# Reshaping a helical minibinder against ribosomal protein L18

Our target is the 50S ribosomal protein L18, a component of the large ribosomal subunit, from the Closterium peracerosum-strigosum-littorale complex. The site we are looking at is a face of β-strands and neighbouring loops, where exposed aromatic rings lie among polar and charged side chains.

Here is the target, which may be one domain of the protein: MARATKFVKPIVLSVFMSNRYIYAQVVHQPTAFTLASASSIEAPLRKSLTSTSDKIAATEVGKALASRMLDKQIGAVAFELGPTQMYHGKLKSLLDALTGSGVKLL

And here is the starting binder, 89 residues long: DKLVKQIVKYITQQVKDKFDEILDLLDDDDVEEAFEILEDLLNDVIKRAEDFLSSSSDEDSKLLIKQLIQLIKNMIKHFKNVVLALLES

Computed backbone of the complex, before any changes:
């Protein structure tokens, strides 16, 4: 098995969602070190949200993540759909907010 | 690879279920119990990682599990900070 492709894109977005929360982190893939993260349950977002798991929450998580990435001069991130993920719904809202805030998806 | 994918899916689902339980506790104002469960979750994740790494000889499988475990540790750390902020309010 060739191993070379595991590190083609070193900065990646990882998204975890449930019926109760949305969490996203931007990591340095070789080390899994978190460069930036945001969630719908943290105080800055939670206090302004009526739901922590809907499309509005996903949009706010994407905006917060983008702001934190740009503050650290991280302007691009790789994302690939997982086996059960599709580019629609909450995931689309989060990704669109991320790109709409100035972060490039690779 | 098929086996590793099944293990990754299982661990991920178990962690998601536990985080939902923690949020239920927060809805009921059981903040201290939620924090205790987060600490237990962190210890359980570390133990599962040690058990898998000691029982496996496949380096590709070990790498995937190490990456998954570190991502989960990062998420637990985030949730702990959320819960701690509630305890300090």

Nothing here is measured in a lab: the structures and the outcomes are all computer predictions.

The binder meets the target with two helices. Helix 1 brings acidic side chains to the target loop around Arg20, while helix 3 lies across target Phe16, Tyr21 and Tyr23 and reaches Ile41. In each round we compare a variant with the best design so far, which we call the baseline.

## Round 1: Phe19→Gln, Gln67→His and Asn74→Gln

We begin with three replacements together. In helix 1, Phe19 rests against target Tyr21. In helix 3, Gln67 grazes target Gln29 and Ala32, and Asn74 hydrogen-bonds to target Gln25, Thr34 and the backbone of Ala32.

The variant ranks far worse, and its position on the target becomes uncertain. A longer amide at 74 may overshoot its partners, but we cannot separate that from the other two changes.

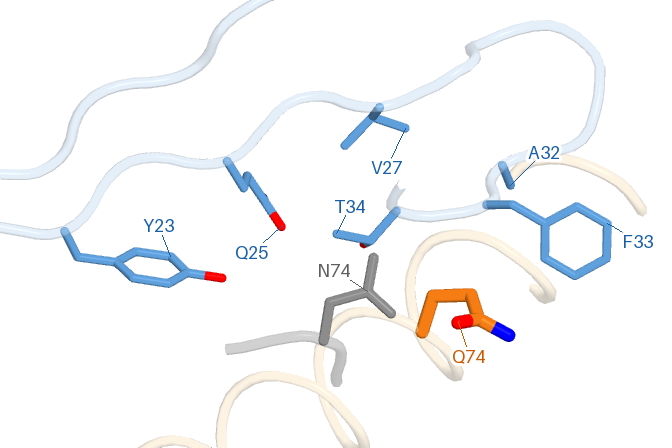
Asn74→Gln, with the old side chain in gray, the new one in orange, and target residues including Gln25, Ala32 and Thr34 in blue. Each close-up shows one of several predicted models, with close polar atoms joined by dashes; the text counts only contacts that most of the models share.

## Round 2: Asp60→Glu

Asp60 sits in helix 3 and has no lasting contact with the target. Glutamate keeps its charge and adds one methylene group.

The ranking is about the same, so the starting design remains the baseline. Glu60 finds no steady partner either. Binder Leu23 loses its backbone hydrogen bond to target Arg20, at no evident cost.

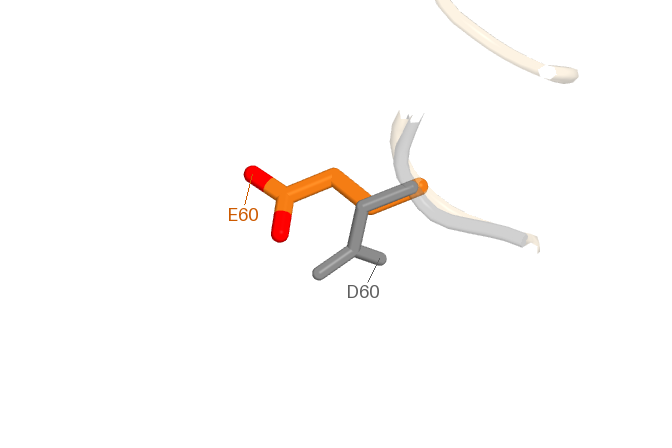
Asp60→Glu, with the old binder laid onto the new pose and no target residue near enough to draw.

## Round 3: Asp24→Trp

Now to helix 1, where Asp24 forms a salt bridge with target Arg20. Tryptophan puts a large, neutral ring system in its place.

This design is predicted to bind far worse, and no reliable placement emerges. The likely trouble is bulk, lost negative charge, or both, right beside the arginine.

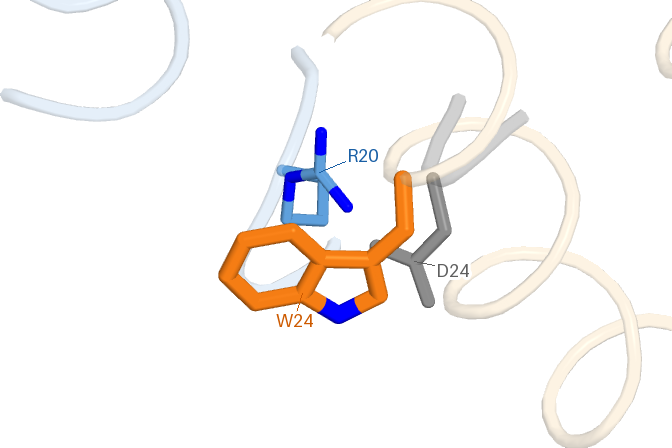
Asp24→Trp beside target Arg20, with the variant laid onto the earlier design's pose.

## Round 4: Asp24→Glu

We stay with Asp24 and its salt bridge to target Arg20, this time lengthening the side chain and keeping the acid.

The variant ranks better and becomes the baseline. Notice that Glu24 only brushes Arg20, so a tighter salt bridge is not the explanation. Binder Val15 now meets target Phe16, and binder Lys16 meets Phe16 and Ser18. Meanwhile, Leu23 gives up its backbone bond to target Arg20, and Leu71 leaves target Val27. Perhaps glutamate lets helix 1 settle differently while keeping a complementary charge near the arginine.

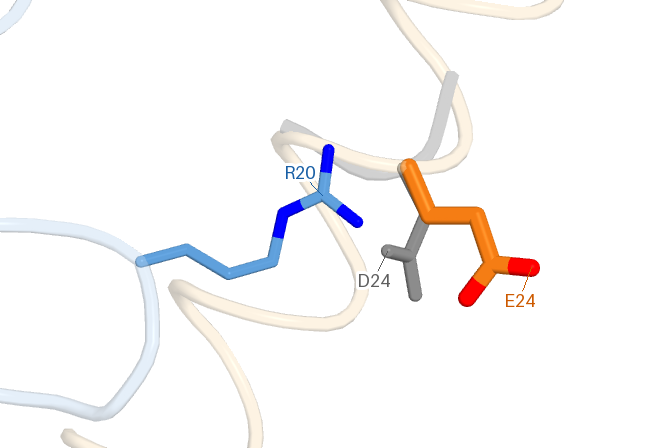
Asp24→Glu beside target Arg20.

## Round 5: Met75→Val

Met75, in helix 3, lies against three target rings: Phe16, Tyr21 and Tyr23. Valine is also hydrophobic, but shorter and branched.

Predicted binding is far worse, with no dependable picture of the complex. Flexible methionine can mould itself to aromatic faces, and valine probably cannot reach far enough to fill that space.

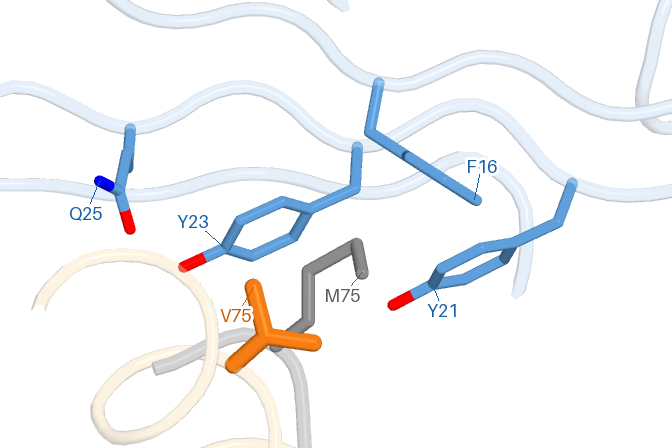
Met75→Val among target Phe16, Tyr21 and Tyr23, overlaid on the earlier design's pose.

## Round 6: Val82→Ile

Farther along helix 3, Val82 sits against target Ile41 and Glu42. Isoleucine adds a single carbon.

The result ranks far worse. Ile82 touches target Tyr23 and Ile41, and the whole binder shifts: its Val8, Lys9 and Leu71 lose their baseline contacts with target Pro83, Thr84 and Ser14, respectively. This suggests a snug spot, where a little extra volume levers distant contacts apart.

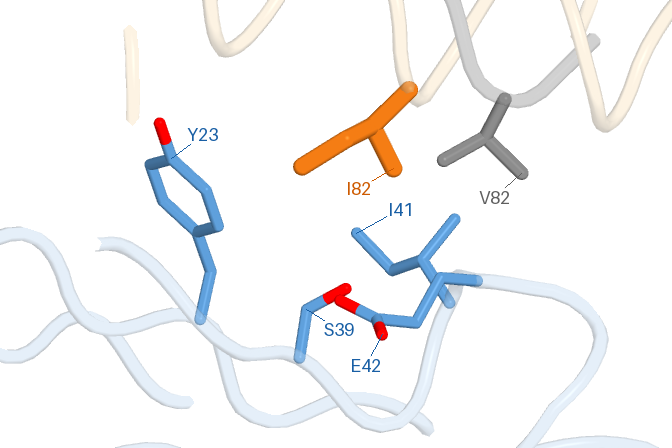
Val82→Ile with target Tyr23, Ser39, Ile41 and Glu42.

## Round 7: Glu36→Ala, Gln67→Arg and Phe79→Met

Glu36, in helix 2, has no steady target partner. In helix 3, Gln67 skims target Gln29, and Phe79 leans on target Ile41.

Together these replacements rank far worse, leaving the binding arrangement unresolved. Losing a rigid ring against Ile41 is a plausible cause, though either of the charge changes could contribute.

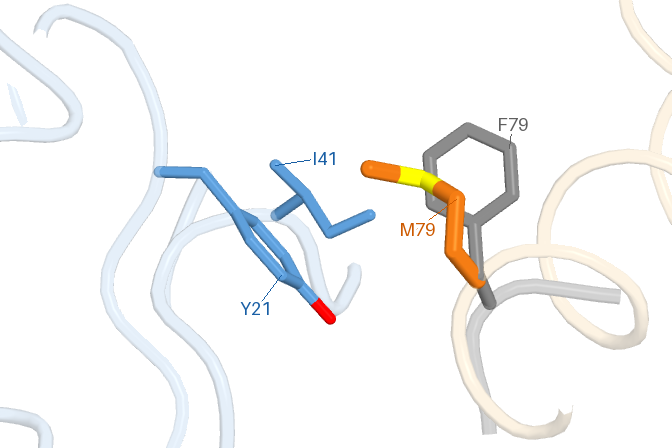
Phe79→Met near target Tyr21 and Ile41, overlaid on the earlier design's pose.

## Round 8: Val4→Gly, Phe19→Val and Ala49→Gly

Here three side chains shrink. Val4 in helix 1 and Ala49 in helix 2 make no sustained target contact, while Phe19 rests on target Tyr21.

This combination is predicted to bind better, and all three replacements join Glu24 in the baseline. Val19 touches both target Phe16 and Tyr21, and the glycines stay off the interface. A compact side chain may nestle against the two rings more easily, but we cannot assign the gain to any one replacement.

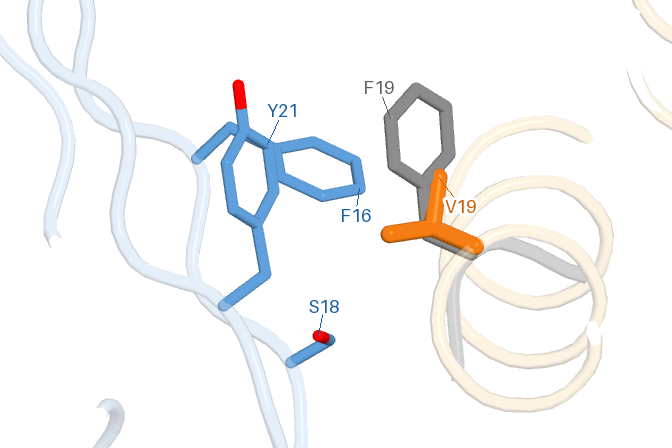
Phe19→Val with target Phe16, Ser18 and Tyr21.

## Round 9: Gln67→Arg, His78→Phe and Val83→Leu

All three positions are in helix 3. Gln67 and Val83 make glancing contact with target Gln29 and Ile41, respectively. His78 fits against target Tyr23, Ser39 and Glu42, hydrogen-bonding to the latter two.

We get a design that ranks far worse and has no trustworthy placement. Phenylalanine cannot make histidine's side-chain hydrogen bonds, which makes it a suspect, although this round does not isolate it.

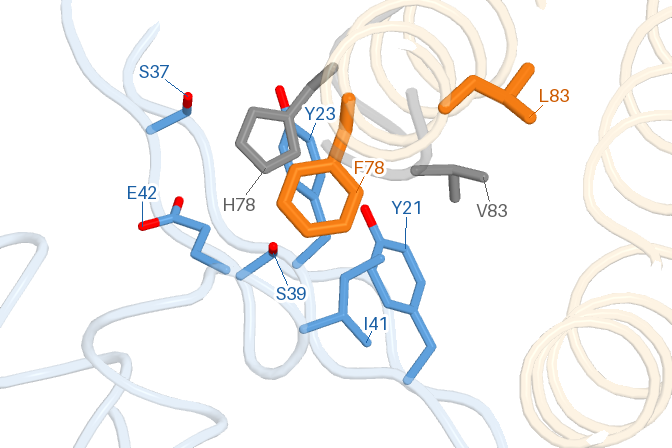
His78→Phe and Val83→Leu near target Tyr23, Ser39, Ile41 and Glu42, overlaid on the earlier design's pose.

## Round 10: His78→Phe

Now His78→Phe comes alone, changing only the ring that lies on target Tyr23 and bonds to Ser39 and Glu42.

Again the design ranks far worse, without a settled complex. So this replacement is enough to do the damage, probably because a nonpolar ring is a poor neighbour for the target's hydroxyl and carboxylate.

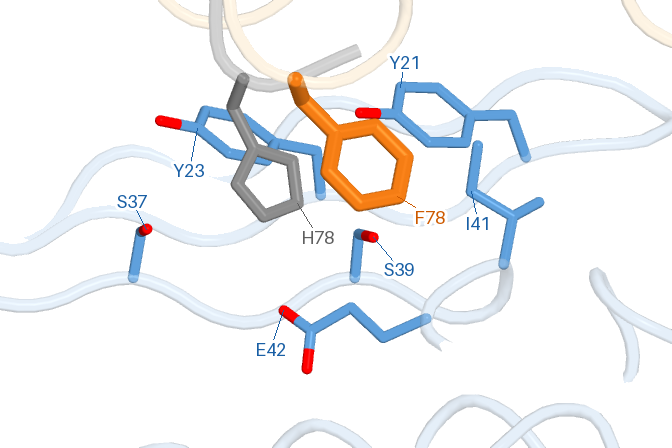
His78→Phe near target Tyr23, Ser39 and Glu42, overlaid on the earlier design's pose.

## Round 11: Lys9→Tyr, Val19→Ile and Leu71→Met

In helix 1, Lys9 lies along target Pro83 and Thr84, and Val19 touches target Phe16 and Tyr21. In helix 3, Leu71 contacts target Ser14 and Gln25, with a backbone hydrogen bond to Gln25.

The trio is predicted to bind far worse. Tyr9 has no steady partner, Ile19 keeps only Tyr21, and Met71 keeps only the backbone bond. Binder Val15 also loses target Phe16, and Lys16 loses target Met17 and Ser18, although Phe79 gains target Tyr23. Helix 1 seems to loosen, but we cannot say which replacement is responsible.

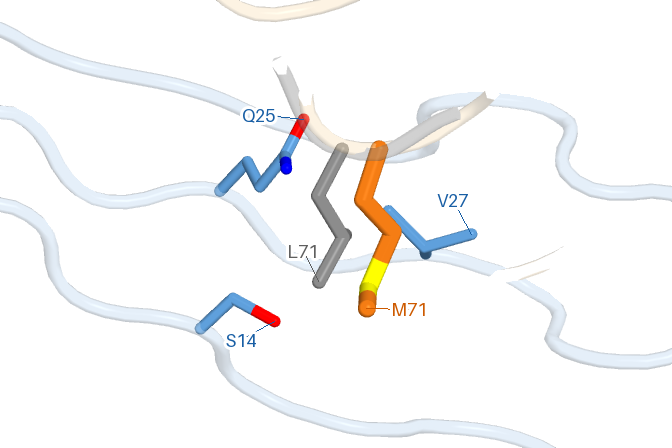
Leu71→Met with target Ser14, Gln25 and Val27.

## Round 12: His78→Tyr

We return to His78, held among target Tyr23, Ser39 and Glu42. Tyrosine offers a larger ring carrying a hydroxyl.

It ranks far worse. Yet Tyr78 still hydrogen-bonds to Ser39 and Glu42, and even adds a bond to the Ser39 backbone. What disappears is its packing against Glu42, along with helix 1 contacts: Val15 and Lys16 with target Phe16, and Asp20 with target Asn19. Hydrogen bonding alone appears insufficient, and histidine's smaller size may matter too.

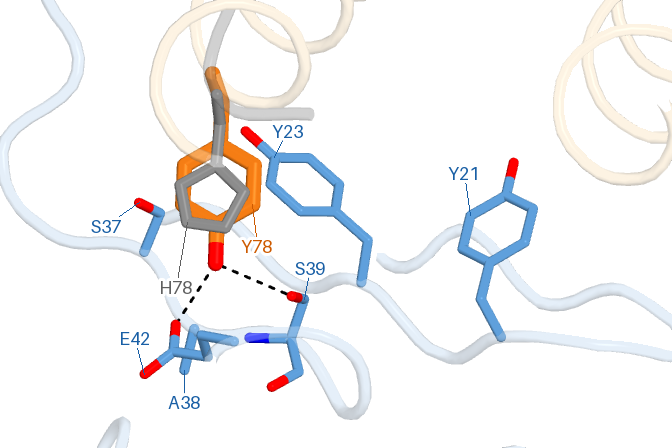
His78→Tyr with target Tyr23, Ser39 and Glu42.

## Round 13: Thr12→Phe

Thr12, in helix 1, just reaches target Phe16. The replacement puts an aromatic side chain near that ring.

The prediction is for far worse binding, with no clear docking position. Two rings can stack well, but there may simply be no room here for the second.

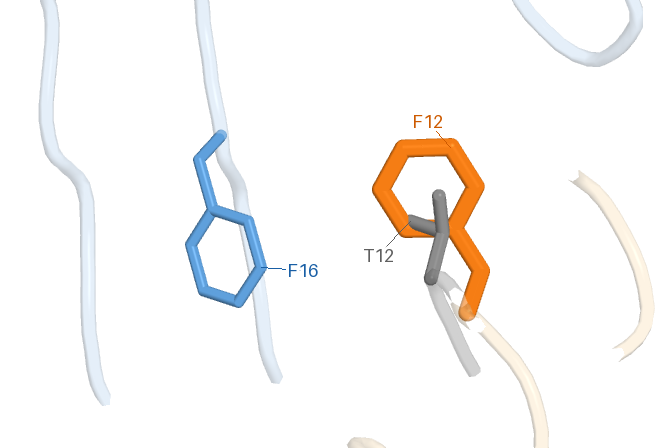
Thr12→Phe beside target Phe16, overlaid on the earlier design's pose.

## Round 14: Asp60→Glu

Asp60→Glu comes up again, now on a baseline carrying the replacements from rounds 4 and 8. Asp60 still has no lasting target contact.

This time the variant ranks better, and Glu60 is carried forward. It remains off the interface, while binder Asn74 gains packing against target Gln25. The effect is presumably indirect, and the contacts do not explain why it differs from round 2.

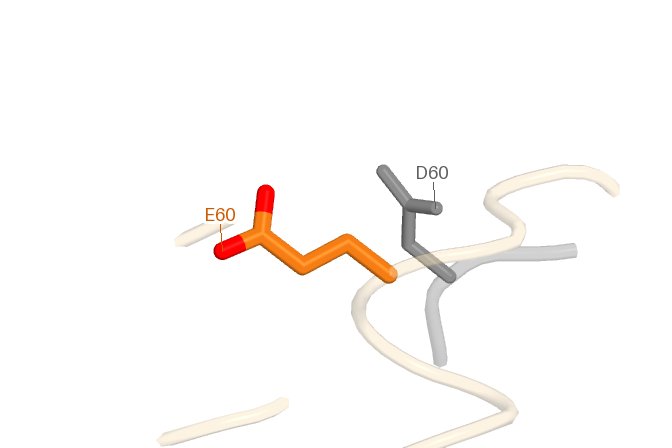
Asp60→Glu, with no target residue close enough to show.

## Round 15: Leu26→Ile, Phe79→Met and Leu86→Glu

Leu26, in helix 1, has no regular target partner. In helix 3, Phe79 presses on target Tyr21 and Ile41, and Leu86 lightly touches target Ile41, Ala43 and Arg46.

The variant ranks worse. Glu86 forms a salt bridge with target Arg46, which Ile26 also grazes, and Met79 keeps Tyr21 but loses Ile41. Among other rearrangements, binder Leu23 gains target Tyr21 and Ile41, while His78 loses its hydrogen bond to target Glu42. The losses may outweigh the gains, though no single cause is isolated.

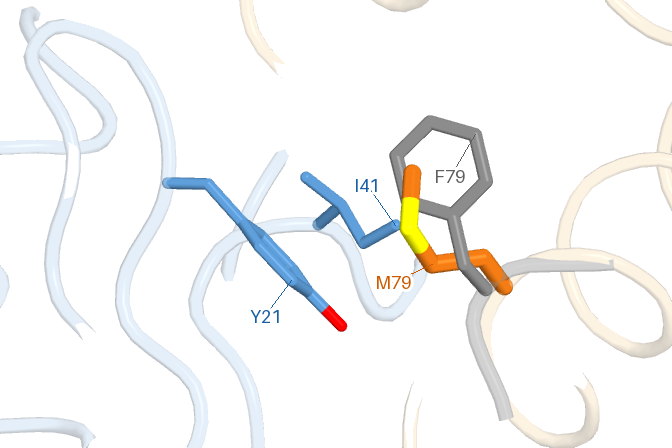
Phe79→Met with target Tyr21 and Ile41.

## Round 16: Leu86→Glu

Next we take Leu86→Glu by itself, placing an acid where leucine skims target Ile41, Ala43 and Arg46.

This too is predicted to bind worse. The salt bridge to Arg46 forms, but the binder moves. Its Leu23 and Leu71 pick up contacts, while its Val8, Lys9 and Thr12 let go of target Pro83 and Thr84. A new attraction at one end of the interface may be pulling the other end out of place.

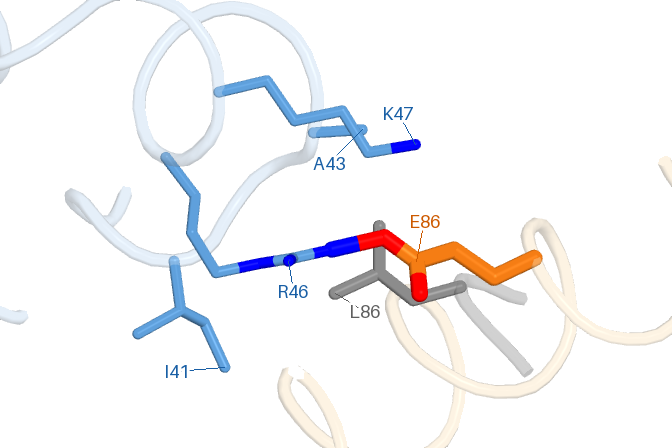
Leu86→Glu with target Ile41, Ala43, Arg46 and Lys47.

## Round 17: Leu26→Ile

Leu26→Ile alone moves a branch point in a side chain that makes no steady contact with the target.

The design ranks far worse. Ile26 stays off the interface, but binder Thr12, Val19 and Leu71 lose target Thr84, Phe16 and Tyr23, respectively, even as Leu23 and Leu71 find other contacts. Branching near the backbone might disturb the binder's own packing. The drop is milder in round 15, however, so any such effect depends on the accompanying replacements.

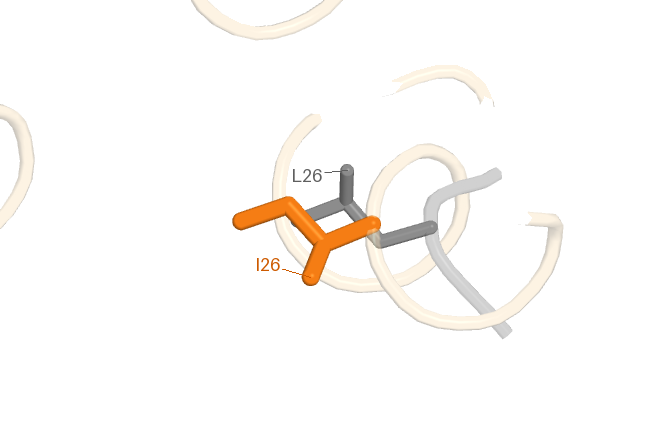
Leu26→Ile, with no target residue within drawing range.

## Round 18: Thr12→Ser, Leu71→Tyr and His78→Asn

In this baseline, Thr12 rests on target Thr84, and Leu71 on target Ser14, Tyr23 and Gln25. His78 lies against target Tyr23 and bonds to Ser39 and Glu42.

Predicted binding is far worse, and the binder has no well-defined position. Asparagine may be too short to stand in for histidine, or tyrosine too bulky at 71, but the three effects are entangled.

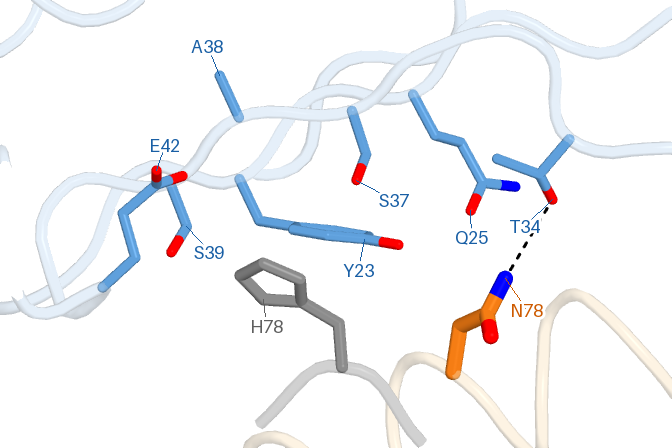
His78→Asn with target residues including Tyr23, Ser39 and Glu42.

## Val4→Gly, Phe19→Val, Asp24→Glu, Ala49→Gly and Asp60→Glu together

Our best design is the baseline from round 14, carrying these five replacements. It ranks far better than the start, and its interface is predicted with confidence.

Here is its sequence: DKLGKQIVKYITQQVKDKVDEILELLDDDDVEEAFEILEDLLNDVIKRGEDFLSSSSDEESKLLIKQLIQLIKNMIKHFKNVVLALLES

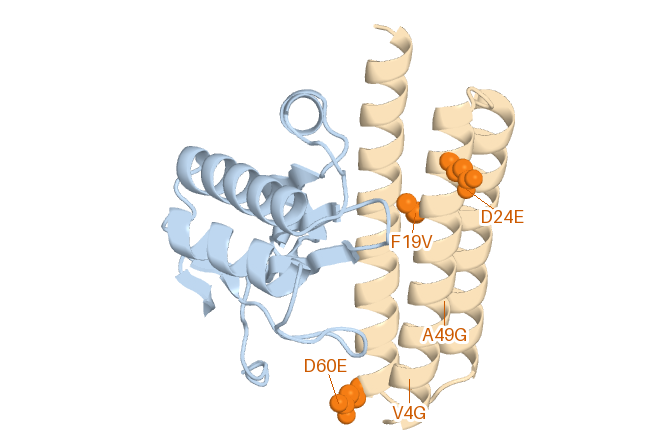
The whole final complex, with the target in pale blue, the binder in pale orange, and side chains that differ from the start as orange spheres.

## What this target wants from a binder

On helix 3, the predictions favor a close fit of both size and chemistry. That means a long, flexible Met75 against the target's aromatic rings, a small polar ring at His78 for target Ser39 and Glu42, and a compact Val82 beside target Ile41. Single replacements support each of these. Hydrophobic Leu71 and Phe79, and Asn74 with its bonds to target Gln25 and Thr34, complete that face, though they are only ever changed in combinations.

On helix 1, the favored design presents acids to the target's Arg20 loop: Asp20 for hydrogen bonds, Asp27 for a salt bridge, and Glu24 nearby. Binder Val15, Lys16 and Val19 cover target Phe16, while Val8, Lys9 and Thr12 hold the target loop at Pro83 and Thr84.

The predictions argue against large rings at binder positions 12 and 24, phenylalanine or tyrosine at 78, valine at 75, and isoleucine at 26 or 82. They also favor keeping both helices seated over adding one attractive contact, such as the salt bridge from Glu86.